# Substitutions in a minibinder against inosine-5'-monophosphate dehydrogenase

An isoleucine partway along the last helix of the target sequence, from inosine-5'-monophosphate dehydrogenase, lay at the centre of the site, where the first and third helices of an 84-residue minibinder converged. All structures and outcomes described here were computed, and none was measured.

Target sequence: MTSVAQLLKTKPNNTTVFTVGADDSVYDAIKLMAEKGIGALVVTDGDSIAGIVTERDYARKVVLMDRSSKATPVRDIMSKAVRFVRPDQTTDDCMALMTERRMRHLPVIENDRLVGMVSIGDLVKNIIAEQQFTIQQLEFYIHGERP

Starting binder: SHLTPDEEREIAELTAAARDMVRRVEKIARRLEERTGNREAAREIIERARRALENFLADPENSLPAFLASNREVLQMAIEEARR

A model of the two together, with the target as the first chain:
Amino acid sequence: MTSVAQLLKTKPNNTTVFTVGADDSVYDAIKLMAEKGIGALVVTDGDSIAGIVTERDYARKVVLMDRSSKATPVRDIMSKAVRFVRPDQTTDDCMALMTERRMRHLPVIENDRLVGMVSIGDLVKNIIAEQQFTIQQLEFYIHGERP
Amino acid sequence: SHLTPDEEREIAELTAAARDMVRRVEKIARRLEERTGNREAAREIIERARRALENFLADPENSLPAFLASNREVLQMAIEEARR
């Protein structure tokens, strides 16, 4: 069973969690997401995690509402309902939590420090890869009984 | 449901992966039947795999976790049958 720690290790940018302040503009948040090739940021308010902001939030709460991204603070569009996971939890634990709470992102906390974030896409890709590998092993075993 | 272009592409990719996995599981089940003679096990594996896919296709935005959980059970059944 894959752990959150193992999943984070396989991500392209596995060492840095990118953040923005709750009072920063949505424009700055989107610019950072574009620069880093990521779709979500952890939002901070001082030393605290205040929420998560995503490209989905931008599309739905700024673009579709015809608001100015430069004039809209991140706090106005961010998701405030944040759940945390630890590196030793499993991808199945995370999937269950995301499904139950209808969440798409879970920040990872270790020793009171933000050390990463996992998305539902990360989890799904990992689980699909695991099942595809199992299918391949079965195919090898059955067909390649070194027929 | 209002999906972004990236979300639409991702769902399409996931749908293709789900279809491929079920197709391959069906082939595995048929070959297991040929080797073991266990028609009931093969039928059950195929039926469960197809039902999981049908449920996923009916609501792909929300049902992928359930599909993956069901497919894991199907794969476990296939593993157990292969070891008999």
């Amino acid at each position: 069973m894959t752990s959150v720690a193992q999943l984070l290790k396989t991500k392209p940018n596995n060492t840095t969690v990118f953040t923005v302040g709750a009072d920063d503009s949505v424009y700055d948040a989107i610019k950072l997401m574009a620069e880093k090739g990521i779709g979500a940021l952890v939002v901070t308010d001082g030393d605290s995690i205040a929420g998560i902001v995503t490209e989905r939030d931008y599309a739905r709460k700024v673009v579709l509402m015809d608001r100015s991204s430069k004039a809209t603070p991140v706090r106005d569009i961010m998701s405030k309902a944040v759940r945390f996971v630890r590196p030793d939890q499993t991808t199945d634990d995370c999937m269950a939590l995301m499904t139950e709470r209808r969440m798409r992102h879970l920040p990872v906390i270790e020793n009171d420090r933000l050390v990463g974030m996992v998305s539902i896409g990360d989890l799904v890709k990992n689980i699909i890869a695991e099942q595809q590998f199992t299918i391949q092993q079965l195919e090898f075993y059955i067909h390649g009984e070194r027929p | 449901s209002h999906l972004t272009p990236d979300e639409e592409r991702e769902i399409a990719e996931l749908t293709a992966a789900a279809r491929d996995m079920v197709r391959r599981v069906e082939k595995i089940a048929r070959r297991l039947e040929e080797r073991t003679g266990n028609r009931e096990a093969a039928r059950e594996i195929i039926e469960r795999a197809r039902r999981a896919l049908e449920n996923f296709l009916a609501d792909p935005e929300n049902s992928l976790p359930a599909f993956l959980a069901s497919n894991r059970e199907v794969l476990q059944m296939a593993i157990e049958e292969a070891r008999r």

That isoleucine, target Ile135, belonged to a hydrophobic strip running from Val124 to Ile142. Each variant carried one binder substitution and was compared with the current lead, initially the starting binder.

## 1. Arg35→Ser

Binding to the target under Arg35→Ser was predicted to be preserved. Arg35, in the binder's first helix, had rested against target Ile142, whereas the short serine made no lasting contact. The arginine contact therefore appeared dispensable, and the lead was unchanged.

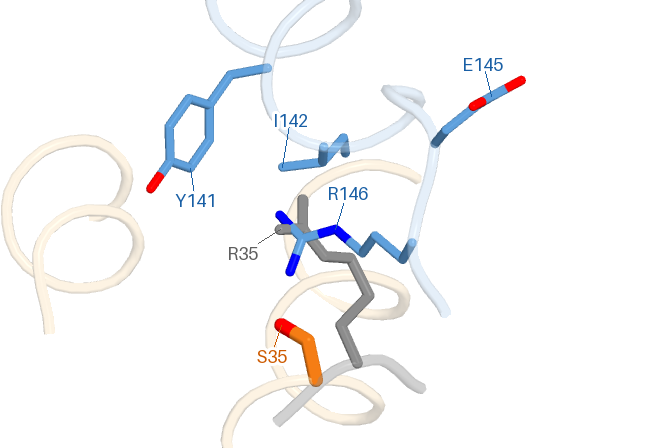
Arg35→Ser, with the old side chain in gray, the new one in orange, and target Tyr141, Ile142, Glu145 and Arg146 in blue. Only one of the repeated predictions is pictured each time, with dashes for its possible hydrogen bonds; the text goes by what most predictions agree on, which may be fewer bonds.

## 2. Ile28→Leu

For the Ile28→Leu variant, predicted affinity stayed level with the current lead. From the first helix, isoleucine had touched target Ile135, Leu138, Glu139 and Ile142. Leucine kept only Leu138 and Glu139, and binder Arg35 lost target Ile142. The narrower footprint apparently sufficed, but the substitution was not kept.

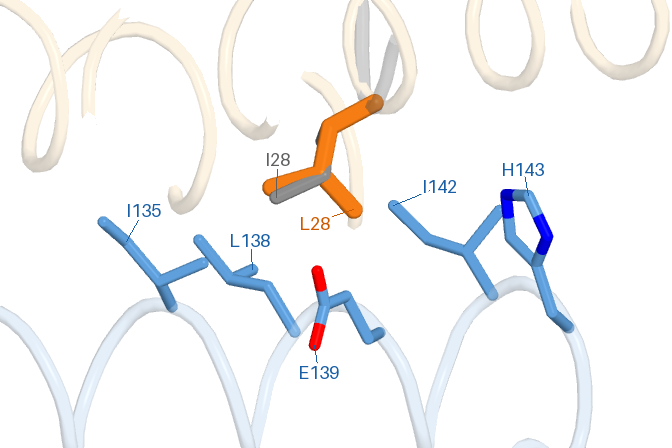
Ile28→Leu with target Ile135, Leu138, Glu139, Ile142 and His143.

## 3. Ala82→Leu

With Ala82→Leu in place, the target was predicted to be engaged about as well as by the current lead. Both residues met target Tyr141 from the third helix, so the added bulk found no new partner. Binder Arg35 again lost target Ile142. Alanine was retained.

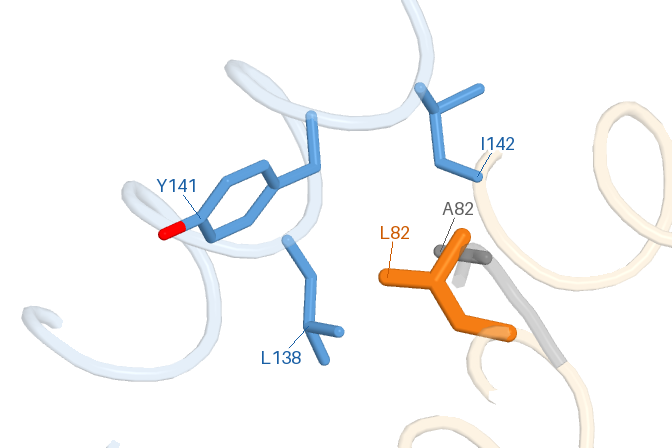
Ala82→Leu with target Leu138, Tyr141 and Ile142.

## 4. Arg35→Lys

Arg35→Lys was expected to leave binding as it was. Lysine kept the positive charge but only grazed target Ile142, and binder Arg31 lost its hydrogen bond to target His143. Neither interaction seemed to contribute much, and the lead stood.

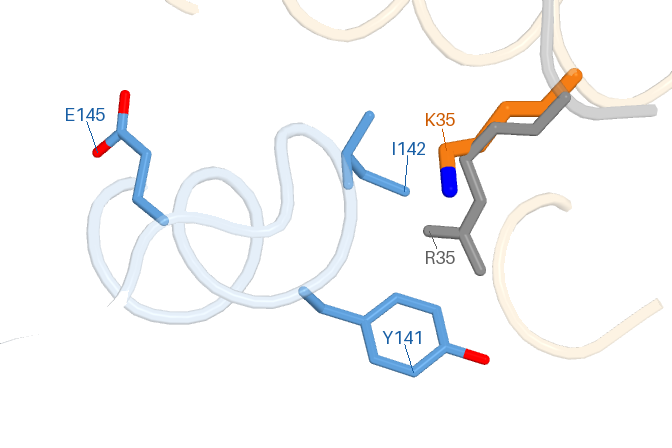
Arg35→Lys with target Tyr141, Ile142 and Glu145.

## 5. His2→Arg

With His2→Arg, the modelled association with the target seemed to hold. His2, in the binder's N-terminal loop, had merely brushed target Leu64, and arginine found no stable partner. There was probably little to lose, and the substitution was not adopted.

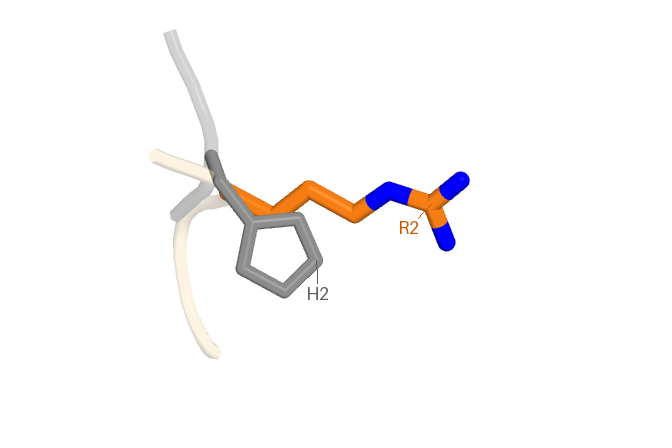
His2→Arg, with the old binder overlaid on the new pose and no target residue near enough to be drawn.

## 6. Arg24→Asn

Binding under Arg24→Asn was predicted to be severely impaired. Arg24, in the first helix, had lain against target Ile135 and formed a salt bridge with target Glu139. The shorter, neutral asparagine still touched Ile135 but could not pair charges. Binder Met21 and Val25 also lost target Ile135, and Met21 shifted from target Gln132 to Gln131.

The large penalty plausibly reflected both the missing salt bridge and looser packing at the centre of the site. Arginine was retained.

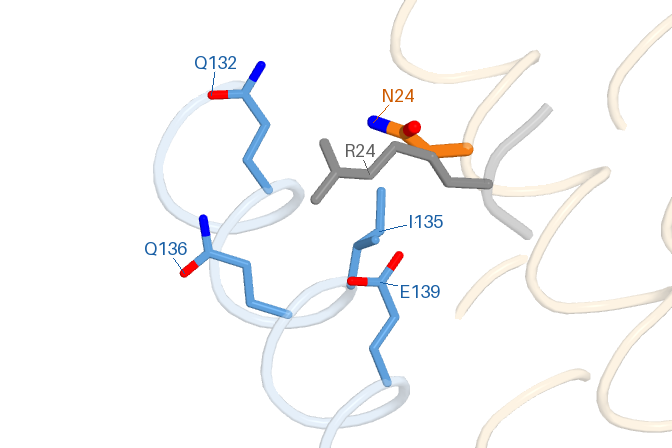
Arg24→Asn with target Gln132, Ile135, Gln136 and Glu139.

## 7. Pro65→Leu

For the Pro65→Leu variant, predicted affinity rose relative to the current lead. Proline, early in the third helix, had touched target Met95, whereas leucine reached target Ile120. A longer aliphatic side chain probably covered hydrophobic surface that the compact proline ring could not.

The gain came despite the loss of the hydrogen bond from binder Arg31 to target His143 and of the contact between binder Arg35 and target Ile142. This variant became the current lead.

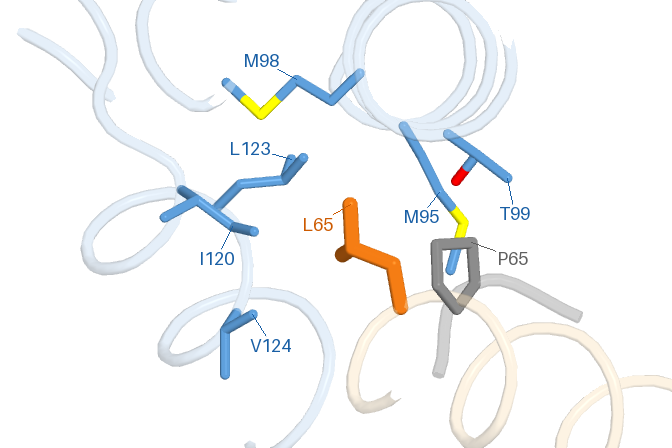
Pro65→Leu with target Met95, Met98, Thr99, Ile120, Leu123 and Val124.

## 8. Ala82→Val

With Ala82→Val in place, computed engagement of the target roughly matched that of the current lead. In that lead, Ala82 both touched target Tyr141 and made a backbone hydrogen bond to it. Valine kept only the packing, at no evident cost, and was not carried forward.

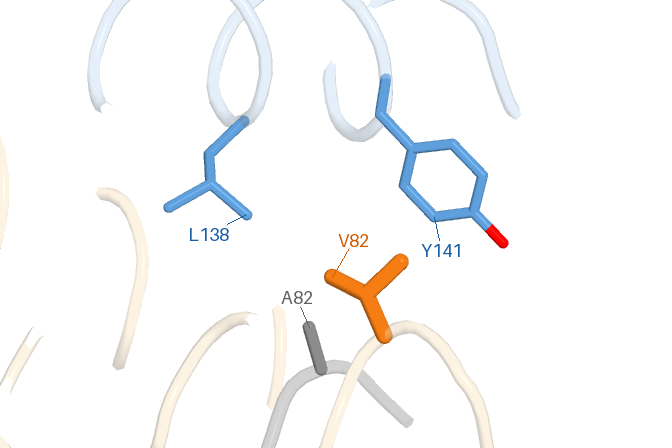
Ala82→Val with target Leu138 and Tyr141.

## 9. Leu14→Trp

Leu14→Trp was expected to improve binding. Leucine, in the first helix, had scarcely reached target Val124 and Ile128, while tryptophan settled against Val124, suggesting that its large ring filled a gap over the hydrophobic strip.

Binder His2 also gained packing with target Leu64, and binder Thr4 with target Glu55, although binder Asp6 came close to that glutamate's like charge. Some of the benefit may thus have been indirect. The variant, carrying Leu14→Trp + Pro65→Leu, became the current lead.

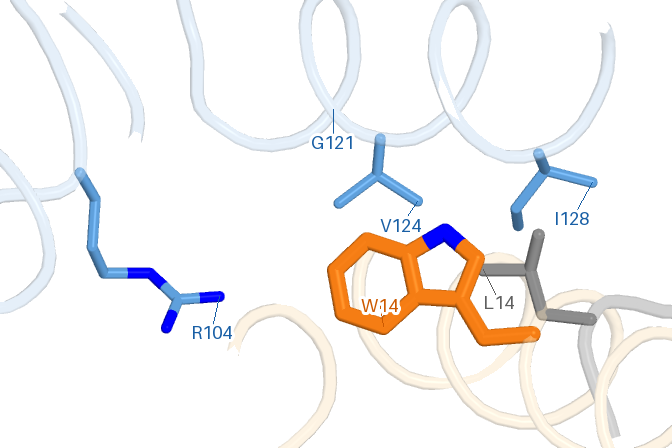
Leu14→Trp with target Arg104, Gly121, Val124 and Ile128.

## 10. His2→Ser

With His2→Ser, the predicted association appeared to hold. Histidine now lay against target Leu64, and the smaller serine gave up that contact. This argued against His2 as a major source of the preceding gain. The lead was unchanged.

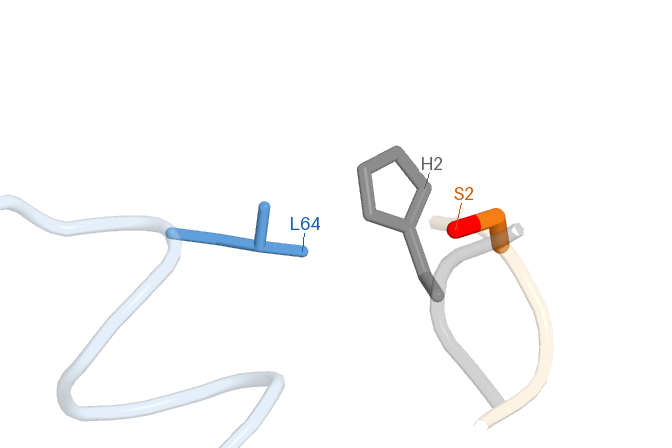
His2→Ser with target Leu64.

## 11. Met21→Leu

Binding under Met21→Leu was computed to be preserved. Methionine, in the first helix, had spanned target Ile128, Gln131, Gln132 and Ile135, and leucine kept all but Ile128.

Binder Arg72 gained a salt bridge with target Glu130. Binder Thr4 and Val25 lost target Glu55 and Ile135, respectively, and binder Ala82 lost its backbone hydrogen bond to target Tyr141. These changes may have offset one another, and methionine stayed.

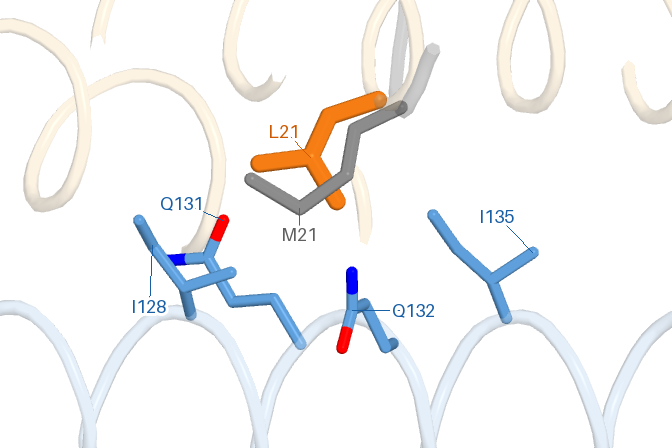
Met21→Leu with target Ile128, Gln131, Gln132 and Ile135.

## 12. Asn71→Leu

For the Asn71→Leu variant, predicted affinity remained level with the current lead. Asparagine, in the third helix, had hydrogen-bonded to target Gln131. Leucine leaned on the same glutamine, while binder Met21 lost contact with it. Nonpolar packing apparently stood in for the hydrogen bond without advantage, and asparagine was kept.

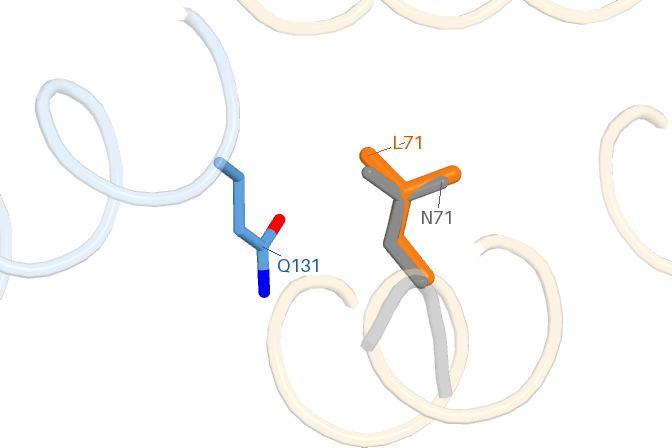
Asn71→Leu with target Gln131.

## 13. Leu65→Tyr

With Leu65→Tyr in place, the target was predicted to be engaged less well than by the current lead. There, Leu65 touched both target Met95 and Ile120. Tyrosine kept Met95 but exchanged Ile120 for Thr99. Binder Thr4 also lost target Glu55, and binder Glu61 lost its backbone hydrogen bond to target Arg104.

Neither proline nor tyrosine contacted target Ile120 and both ranked below leucine, suggesting that fit against this residue mattered more than size. Leucine was retained.

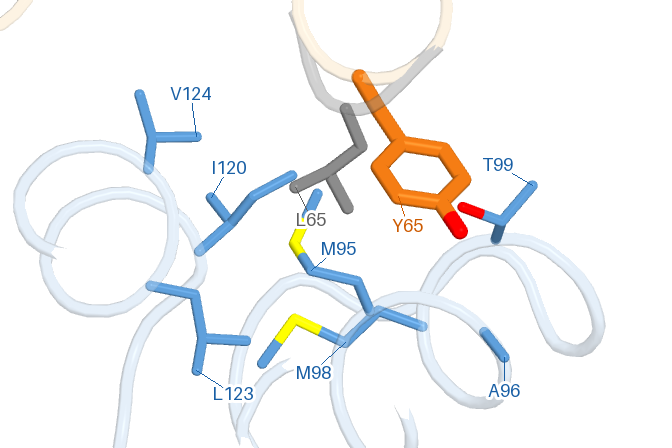
Leu65→Tyr with target Met95, Met98, Thr99, Ile120, Leu123 and Val124.

## 14. Arg35→Phe

Arg35→Phe was expected to leave binding essentially unchanged. In the current lead, arginine hydrogen-bonded to the backbone of target Ile142, and phenylalanine packed against that residue instead. Like serine and lysine, it suggested a position indifferent to side-chain chemistry. The lead stood.

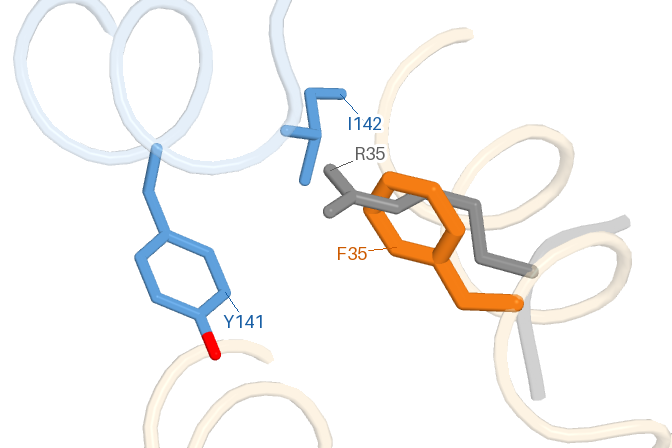
Arg35→Phe with target Tyr141 and Ile142.

## 15. Ala82→Val

With Ala82→Val, now in the lead containing Trp14, the modelled association again seemed to hold. Valine kept the packing with target Tyr141 without alanine's backbone hydrogen bond, and binder Leu65 gained contact with target Leu123. Extra bulk at position 82 still appeared to offer nothing, and alanine remained.

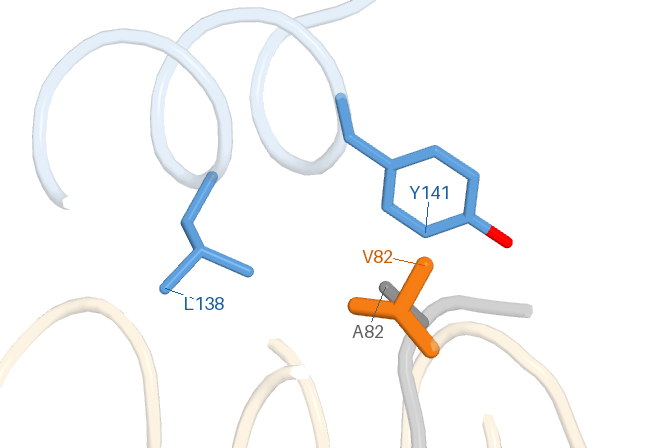
Ala82→Val beside target Leu138 and Tyr141.

## 16. Val25→Asp

Binding under Val25→Asp was predicted to be preserved. Valine, in the first helix, had sat against target Ile135, which aspartate hardly reached. A charge beside a hydrophobic surface is often costly, and the contacts did not explain the tolerance. The substitution was not adopted.

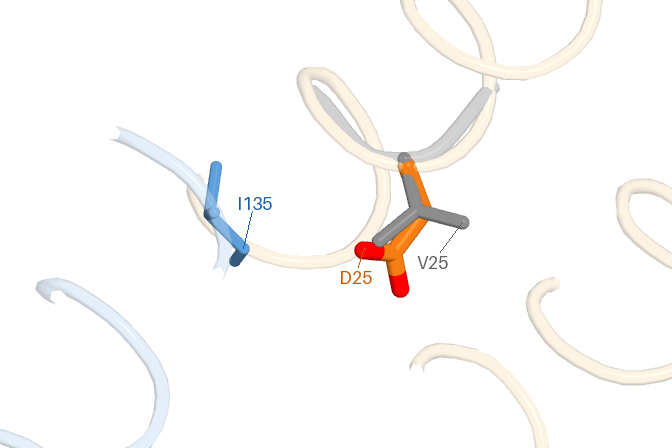
Val25→Asp with target Ile135.

## The best design and what the target favored

The best design carried Leu14→Trp + Pro65→Leu. It ranked above the starting binder, and its interface was predicted with confidence.

Final binder: SHLTPDEEREIAEWTAAARDMVRRVEKIARRLEERTGNREAAREIIERARRALENFLADPENSLLAFLASNREVLQMAIEEARR

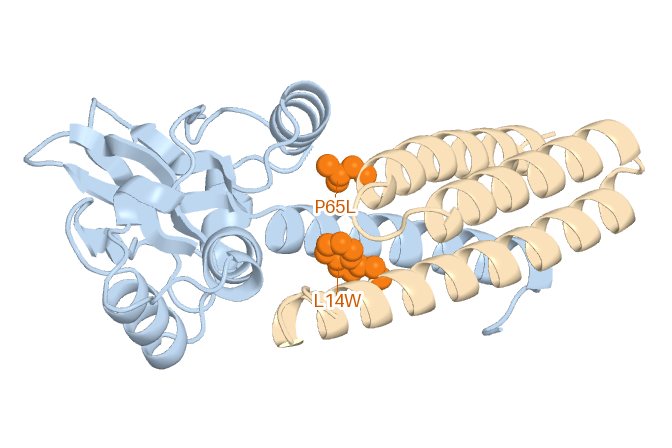
The final complex, with the target in pale blue, the binder in pale orange, and the side chains from Leu14→Trp + Pro65→Leu as orange spheres.

The predictions favored a binder that covered the target's hydrophobic strip with two helices. Binder Met21, Ile28 and Leu75 gathered around target Ile135, while binder Leu64 and Leu68 covered the stretch from target Val124 to Ile128. Salt bridges joined binder Glu7 and Glu61 to target Arg56, and binder Arg72 to target Asp92. Of these positions only 21 and 28 were varied, and both accepted leucine.

The clearest predicted preferences were for arginine at binder position 24, paired with target Glu139; aliphatic leucine at 65, reaching target Ile120; and bulky tryptophan at 14, against target Val124. Binder positions 2, 25, 35, 71 and 82 tolerated the replacements tried without benefiting from them. The predictions argued against proline or tyrosine at 65 and, most strongly, against a short, neutral side chain such as asparagine at 24.